# Substitutions in a minibinder against TusC

The target was the tRNA 5-methylaminomethyl-2-thiouridine synthase TusC of Planctobacterium marinum.

Target sequence: MNKNLALLLTQSPFANSAGQDALDMAMVLGTFEIPSALFFLSDAVYQLQTVNVAKTGIKDFTKSFAALPFYDIEEIYVSELDLERRDIDASGLPDFVTPLAPLALADKLAEYKQVVRF

Starting binder: SREAVIRFLRDYVEEVERDFDRIAEKYARVPSSSGDAENVRNIVDIFNEILGKAGKKFADNLALALEELRDIFRLFERIIERQQ

Here is the predicted structure of the unmutated complex.
Amino acid sequence: MNKNLALLLTQSPFANSAGQDALDMAMVLGTFEIPSALFFLSDAVYQLQTVNVAKTGIKDFTKSFAALPFYDIEEIYVSELDLERRDIDASGLPDFVTPLAPLALADKLAEYKQVVRF
Amino acid sequence: SREAVIRFLRDYVEEVERDFDRIAEKYARVPSSSGDAENVRNIVDIFNEILGKAGKKFADNLALALEELRDIFRLFERIIERQQ
């Protein structure tokens, strides 16, 4: 239908719980049938990588991402530029994540009426 | 009684709505960049949309409704507080 809500994740999983809070909000939105899309920018791109919980103390979010389709959350985007700046290979990311170059990212984000920044 | 339980749930939902309205007013009065103020308003709008739907979705399970609403309220409160 229309594109109402984009969730913009910008903060490192090493800095605070904003990334987990954004995922929790996305799942609540899905439960109440409010469509949303996730955008991973800046240091939030680290949240898309597999981590060793015992070594880093940071939750591995890959299981949480696998649940998102059950909540009808299938629009998940990441900044290609932010991946490149951090030497992160896009081929190592989960298949459900779509990397976007800067102009495509801006165009995609412009489709949404509201943006909430985490 | 069943009727007393229904009345209790209604009163609890109304209390949660009033509490969140007070939080929203608090953050609307705090000076901030226009980007941060808009972000808080969007978060509040989303929470109010959820509350509007909650009564219908949870009508048949009072205990679950109370726990879910409490968890959702705590989540949105934490998100709003981080905006400052």

All structures and binding effects described here were computed, and however reasonable they seem, none was measured.

## The contacts with target Asp21 and Phe32

The first mutant changed binder Ile50 to Leu, Lys57 to Gln, Arg78 to Glu and Arg82 to Trp, and computed binding went down sharply. In the starting design, Ile50 and Lys57 lay against target Phe32, and both arginines formed salt bridges with target Asp21. The mutant could not be placed reliably. Removing two positive charges and adding a negative one beside that aspartate was a plausible cause, though no substitution was tested alone. The starting design remained the incumbent, the best design so far.

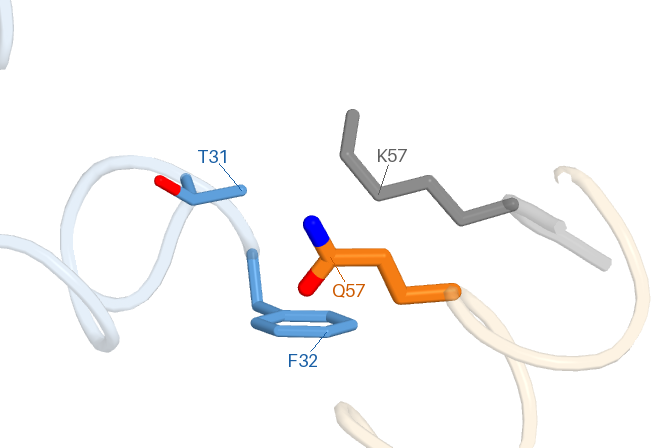
Binder Lys57 to Gln, overlaid on the earlier pose near target Thr31 and Phe32, with the old side chain gray, the new one orange and target residues blue. Only one of the repeated predictions is pictured each time, with dashes for its possible hydrogen bonds; some don't hold up in repeat predictions, and the text doesn't count them.

Changing binder Asp36 to Ala and Ile46 to Ala was expected to hurt. Asp36 had formed a salt bridge with target Arg117, and Ile46 had rested on target Leu5. No dependable pose emerged, but alanine cannot pair with a charge, so the missing bridge may have contributed.

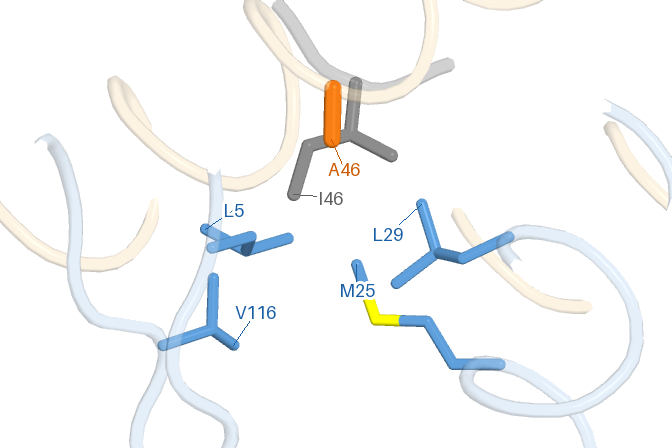
Binder Ile46 to Ala, with target Leu5, Met25, Leu29 and Val116.

A binder carrying Ile50 to Leu and Phe58 to Tyr was predicted to bind worse. Both positions still touched target Phe32, and Leu50 also reached target Val28, Leu29 and Ile34. Binder Ala54 gained contact with target Phe32, while binder Lys57 stopped packing against target Thr31. These contacts did not explain the decline.

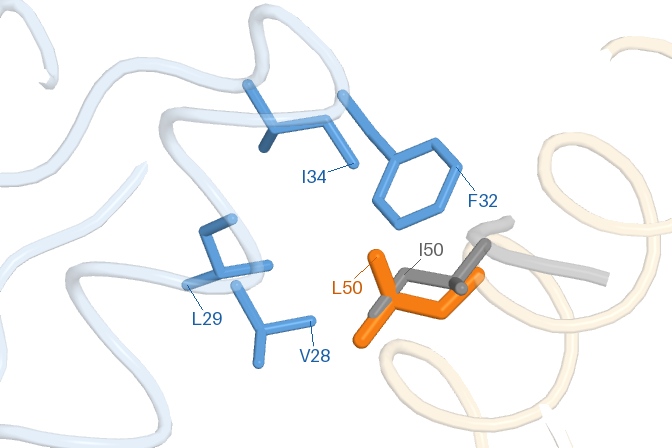
Binder Ile50 to Leu among target Val28, Leu29, Phe32 and Ile34.

## Along the binder's second and third helices

Computed binding went down when binder Ala37 to Lys, Ile46 to Ala, Glu49 to Leu and Gln83 to Ala were combined. Ala46 and Leu49 kept the contacts with target Leu5 and Ile34, and the other two new residues had no steady partner. Nonpolar contacts grew nearby, but binder Lys57 lost its hydrogen bond and packing with target Thr31, and binder Asn42 no longer leaned on target Gln114. The losses may have outweighed the gains.

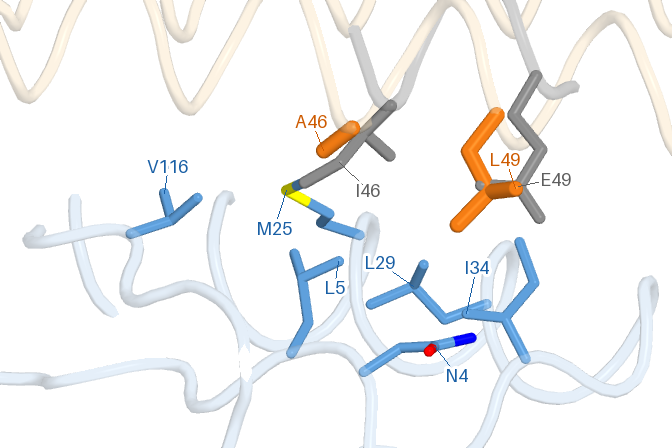
Binder Ile46 to Ala and Glu49 to Leu near target Leu5, Leu29, Ile34 and Val116.

Pairing Ile46 to Ala with Leu75 to Gln in the binder was expected to hurt badly. Ile46 had touched target Leu5, while Leu75 had lain across target Asp21, Asp24 and Met25. The new arrangement was uncertain, but giving up hydrophobic surface on both helices at once may have been too costly.

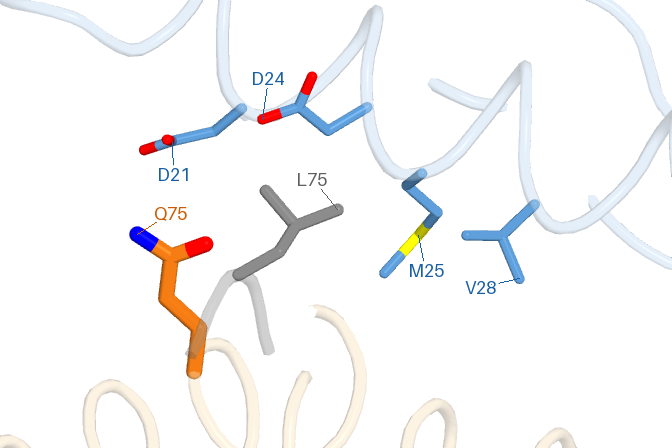
Binder Leu75 to Gln, with target Asp21, Asp24, Met25 and Val28.

With Ala54 to Trp, Ile79 to His and Arg82 to Glu, the binder was predicted to bind far worse. Ala54 had only grazed target Phe32, Ile79 had fitted against target Asp21, Met25 and Phe118, and Arg82 had paired with the same aspartate. Without a trustworthy pose, crowding by tryptophan, burial of a polar histidine and repulsion between acids all remained possible causes.

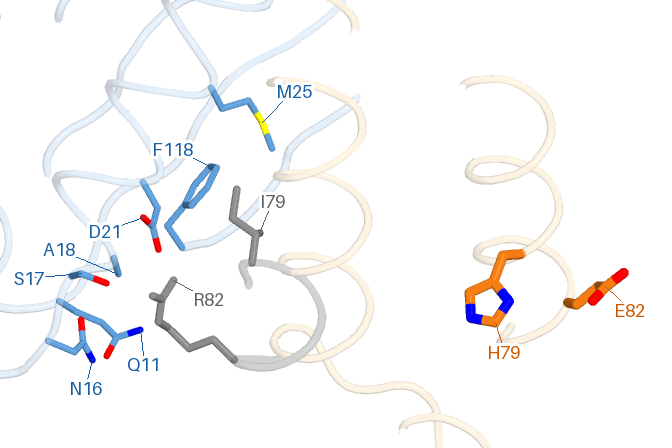
Binder Ile79 to His and Arg82 to Glu, overlaid on the earlier pose near target Ser17, Asp21, Met25 and Phe118.

Binder Asn39 to Phe, Arg82 to Lys and Gln83 to Leu together sent computed binding steeply down. Asn39 had hydrogen-bonded to the backbone of target Arg117, a residue that Gln83 only brushed, and Arg82 had engaged target Ser17, Ala18 and Asp21. The mutant had no clear placement. Phenylalanine cannot make that backbone bond, and lysine offers fewer hydrogen bonds than arginine, so either could have mattered.

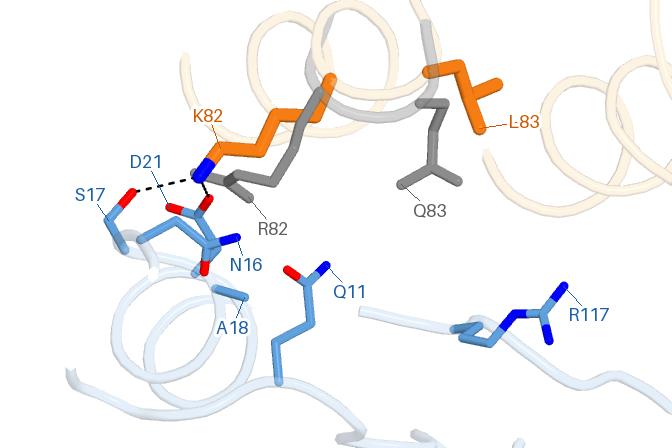
Binder Arg82 to Lys and Gln83 to Leu near target Ser17, Ala18, Asp21 and Arg117.

The next mutant, with binder Pro31 to Lys, Asn42 to Ser and Ile46 to Thr, was predicted to bind worse. Pro31 had sat in a loop without steady target contact, Asn42 had hydrogen-bonded to target Gln114 and the backbone of Val115, and Ile46 had met target Leu5. The pose was unresolved, but serine may have been too short for those bonds, or the loop too flexible without proline.

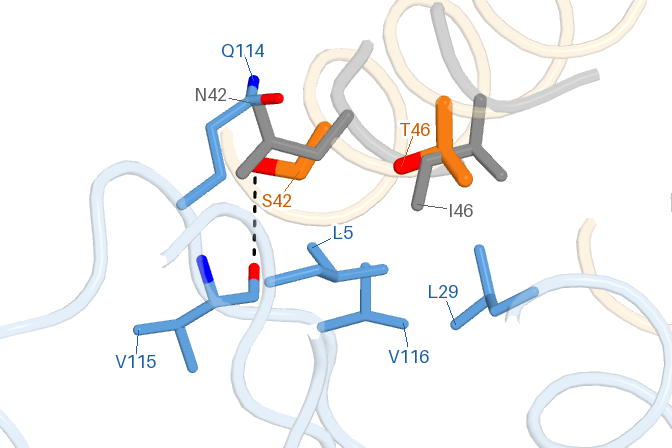
Binder Ile46 to Thr and Asn42 to Ser near target Leu5, Gln114, Val115 and Val116.

A large fall in computed binding followed binder Asn39 to Arg, Ile46 to Thr and Arg82 to Gln. These replaced partners of target Arg117, Leu5 and Asp21, respectively, and left no convincing pose. Arginine may have been repelled by target Arg117, and neutral glutamine could not keep the salt bridge. The starting design was still the incumbent.

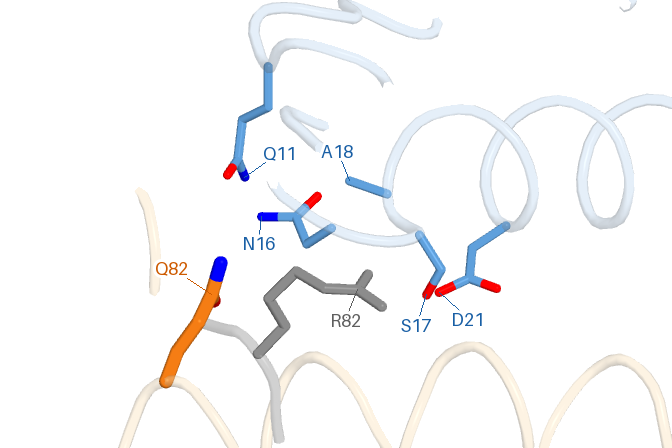
Binder Arg82 to Gln, overlaid on the earlier pose near target Ser17, Ala18 and Asp21.

## From target Ile34 to Asp21

Binder Ile6 to Ala with Glu49 to Leu was expected to help, and this mutant became the incumbent. Position 6, in the first helix, had no steady target contact, while position 49 touched target Ile34 before and after. Leucine plausibly suited that nonpolar neighbour better than glutamate did. However, it had also appeared in a mutant that fared worse, so it could not take sole credit.

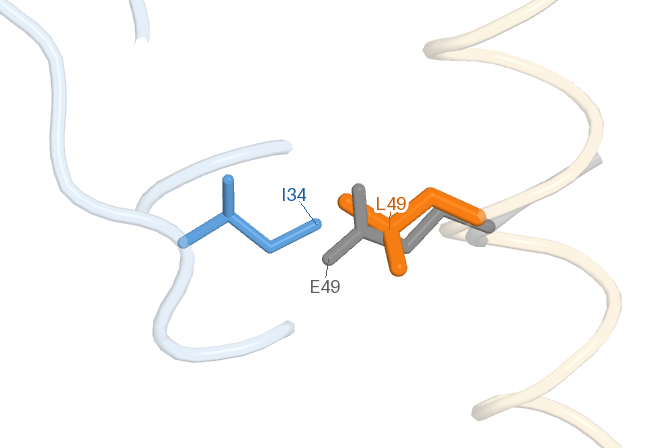
Binder Glu49 to Leu beside target Ile34.

On this new background, binder Lys57 to Arg and Arg78 to Trp drove computed binding far down. Arg57 kept contact with target Phe32 but lost the hydrogen bond to the backbone of target Thr31. Trp78 offered target Asp21 a hydrogen bond in place of a salt bridge. Binder Leu75 and Ile79 also lost touch with that aspartate, and binder Phe58 with target Phe32, suggesting that both patches had loosened.

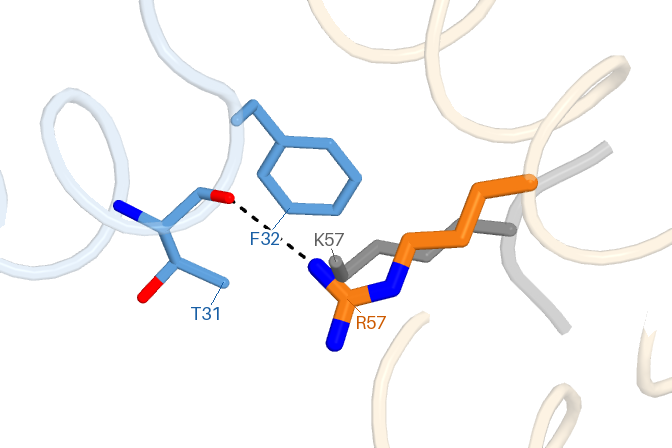
Binder Lys57 to Arg, with target Thr31 and Phe32.

A binder with Ala28 to Ile, Asp45 to Glu, Asn48 to Lys and Arg82 to His was predicted to bind better, and all four substitutions were carried forward. Positions 28 and 48 had no steady partner, and Glu45 preserved a hydrogen bond to target Gln114. His82 gave up target Ser17 and Ala18 and exchanged the salt bridge with target Asp21 for a hydrogen bond. Some third-helix packing was lost, but binder Arg78 gained a salt bridge with target Asp24, which may have compensated. Arginine at position 82 was thus dispensable in this setting.

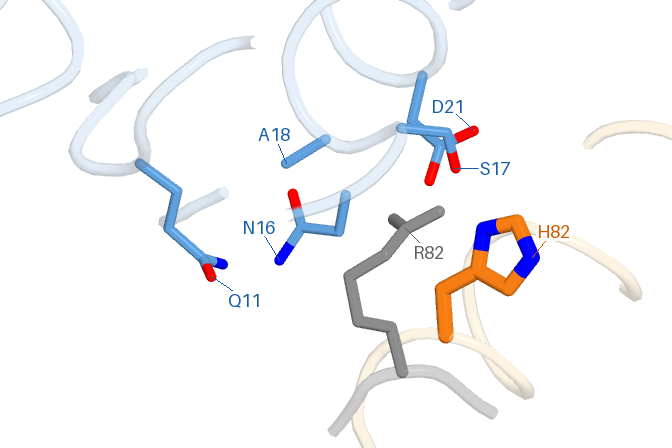
Binder Arg82 to His near target Ser17, Ala18 and Asp21.

## The patch at target Leu5 and the binder's periphery

Computed binding went up with binder Phe20 to Val, Ile46 to Ala and Ala65 to Gly, giving a new incumbent. Of the three positions, only 46 steadily touched the target, still at Leu5. Binder Phe47 took over from Phe76 against target Met25, and binder Ile50 gained target Ile34, suggesting that the helices had resettled. Ala46 had featured in three mutants that fared worse, so its effect probably depended on the accompanying residues.

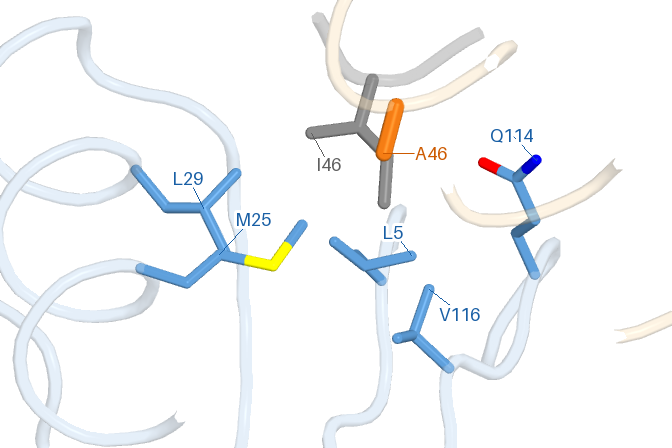
Binder Ile46 to Ala among target Leu5, Met25, Leu29, Gln114 and Val116.

Binder Val5 to Ser and Gln84 to Asn left computed binding about level, and neither was kept. Both positions lay near the chain ends, with no lasting target contact before or after.

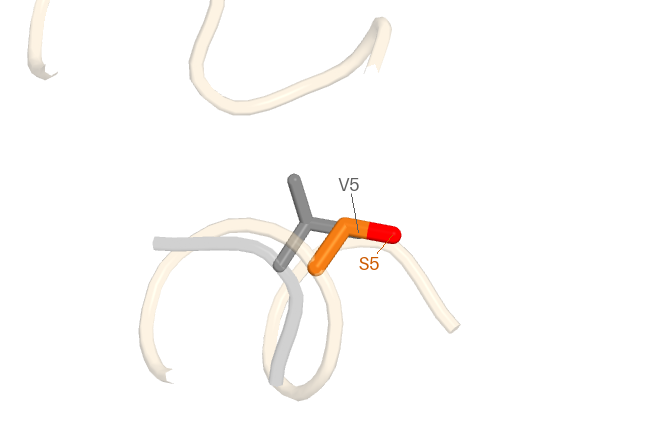
Binder Val5 to Ser, with no target residue close enough to be drawn.

The combination of binder Phe58 to Tyr, Glu68 to Ala and Gln84 to Asn was expected neither to help nor to hurt, so the incumbent stood. Tyr58 kept an aromatic ring against target Phe32, which Glu68 had only skimmed, and position 84 remained unengaged. This tolerance of tyrosine hinted that Ile50 to Leu had caused the earlier decline of that pair, although the backgrounds differed.

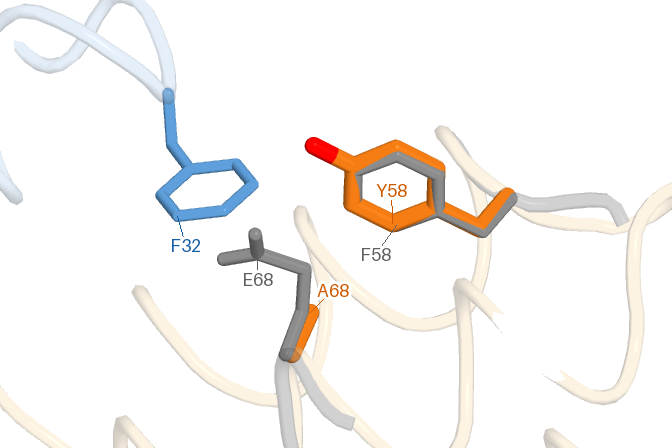
Binder Phe58 to Tyr and Glu68 to Ala around target Phe32.

With Arg22 to Glu, Ala63 to Glu and Glu68 to Ala, the binder was predicted to bind about as well as the incumbent, which was retained. Only the glancing contact of Glu68 with target Phe32 disappeared, and the other two positions had no steady partner in either form.

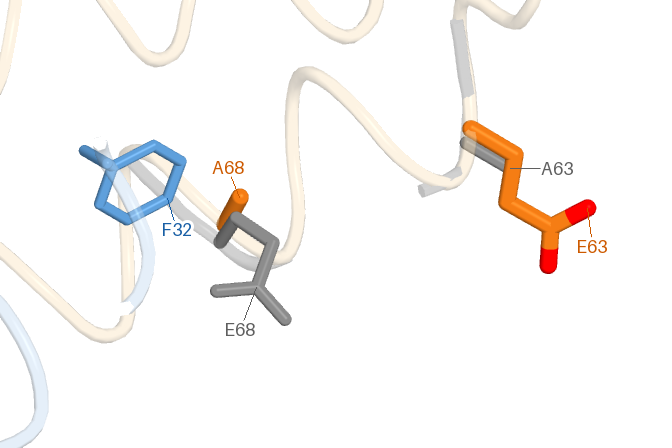
Binder Glu68 to Ala and Ala63 to Glu, with target Phe32.

## The interface as a whole

The best design carried Ile6 to Ala, Phe20 to Val, Ala28 to Ile, Asp45 to Glu, Ile46 to Ala, Asn48 to Lys, Glu49 to Leu, Ala65 to Gly and Arg82 to His. It was predicted to bind far better than the start, with a confidently modelled interface.

Final binder: SREAVARFLRDYVEEVERDVDRIAEKYIRVPSSSGDAENVRNIVEAFKLILGKAGKKFADNLALGLEELRDIFRLFERIIEHQQ

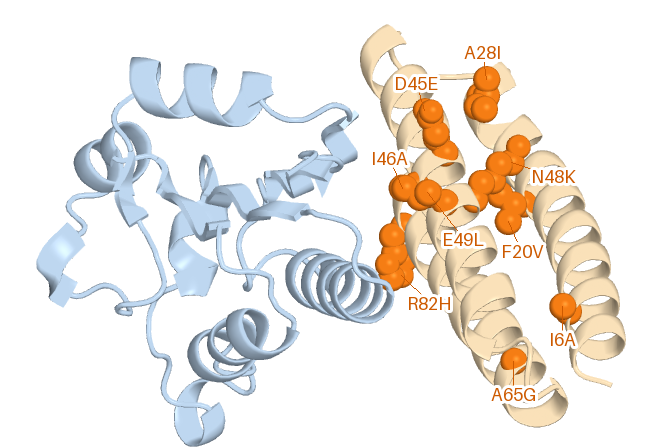
The final complex, with the target pale blue, the binder pale orange and side chains that differ from the start as orange spheres.

The predictions favored a binder that matched three surfaces, although no substitution was tested singly. Along the target's strand from Val115 to Arg117, they favored an acid at binder position 36, backbone-bonding asparagines at 39 and 42, and nonpolar Ile43. Over target Leu5, Met25, Val28, Leu29, Phe32 and Ile34, they favored a hydrophobic face built from binder Phe47, Leu49, Ile50, Ile72, Leu75 and Ile79, with Lys53 and Lys57 alongside. Alanine sufficed at binder positions 46 and 54, and either phenylalanine or tyrosine served at 58. At target Asp21 and Asp24, they favored positively charged binder Arg78, supported by a hydrogen-bonding residue such as His82.

The combinations to avoid, on these predictions, were those that put acids opposite target Asp21, replaced binder Arg78, removed the strand's polar partners or made binder positions 75 and 79 polar.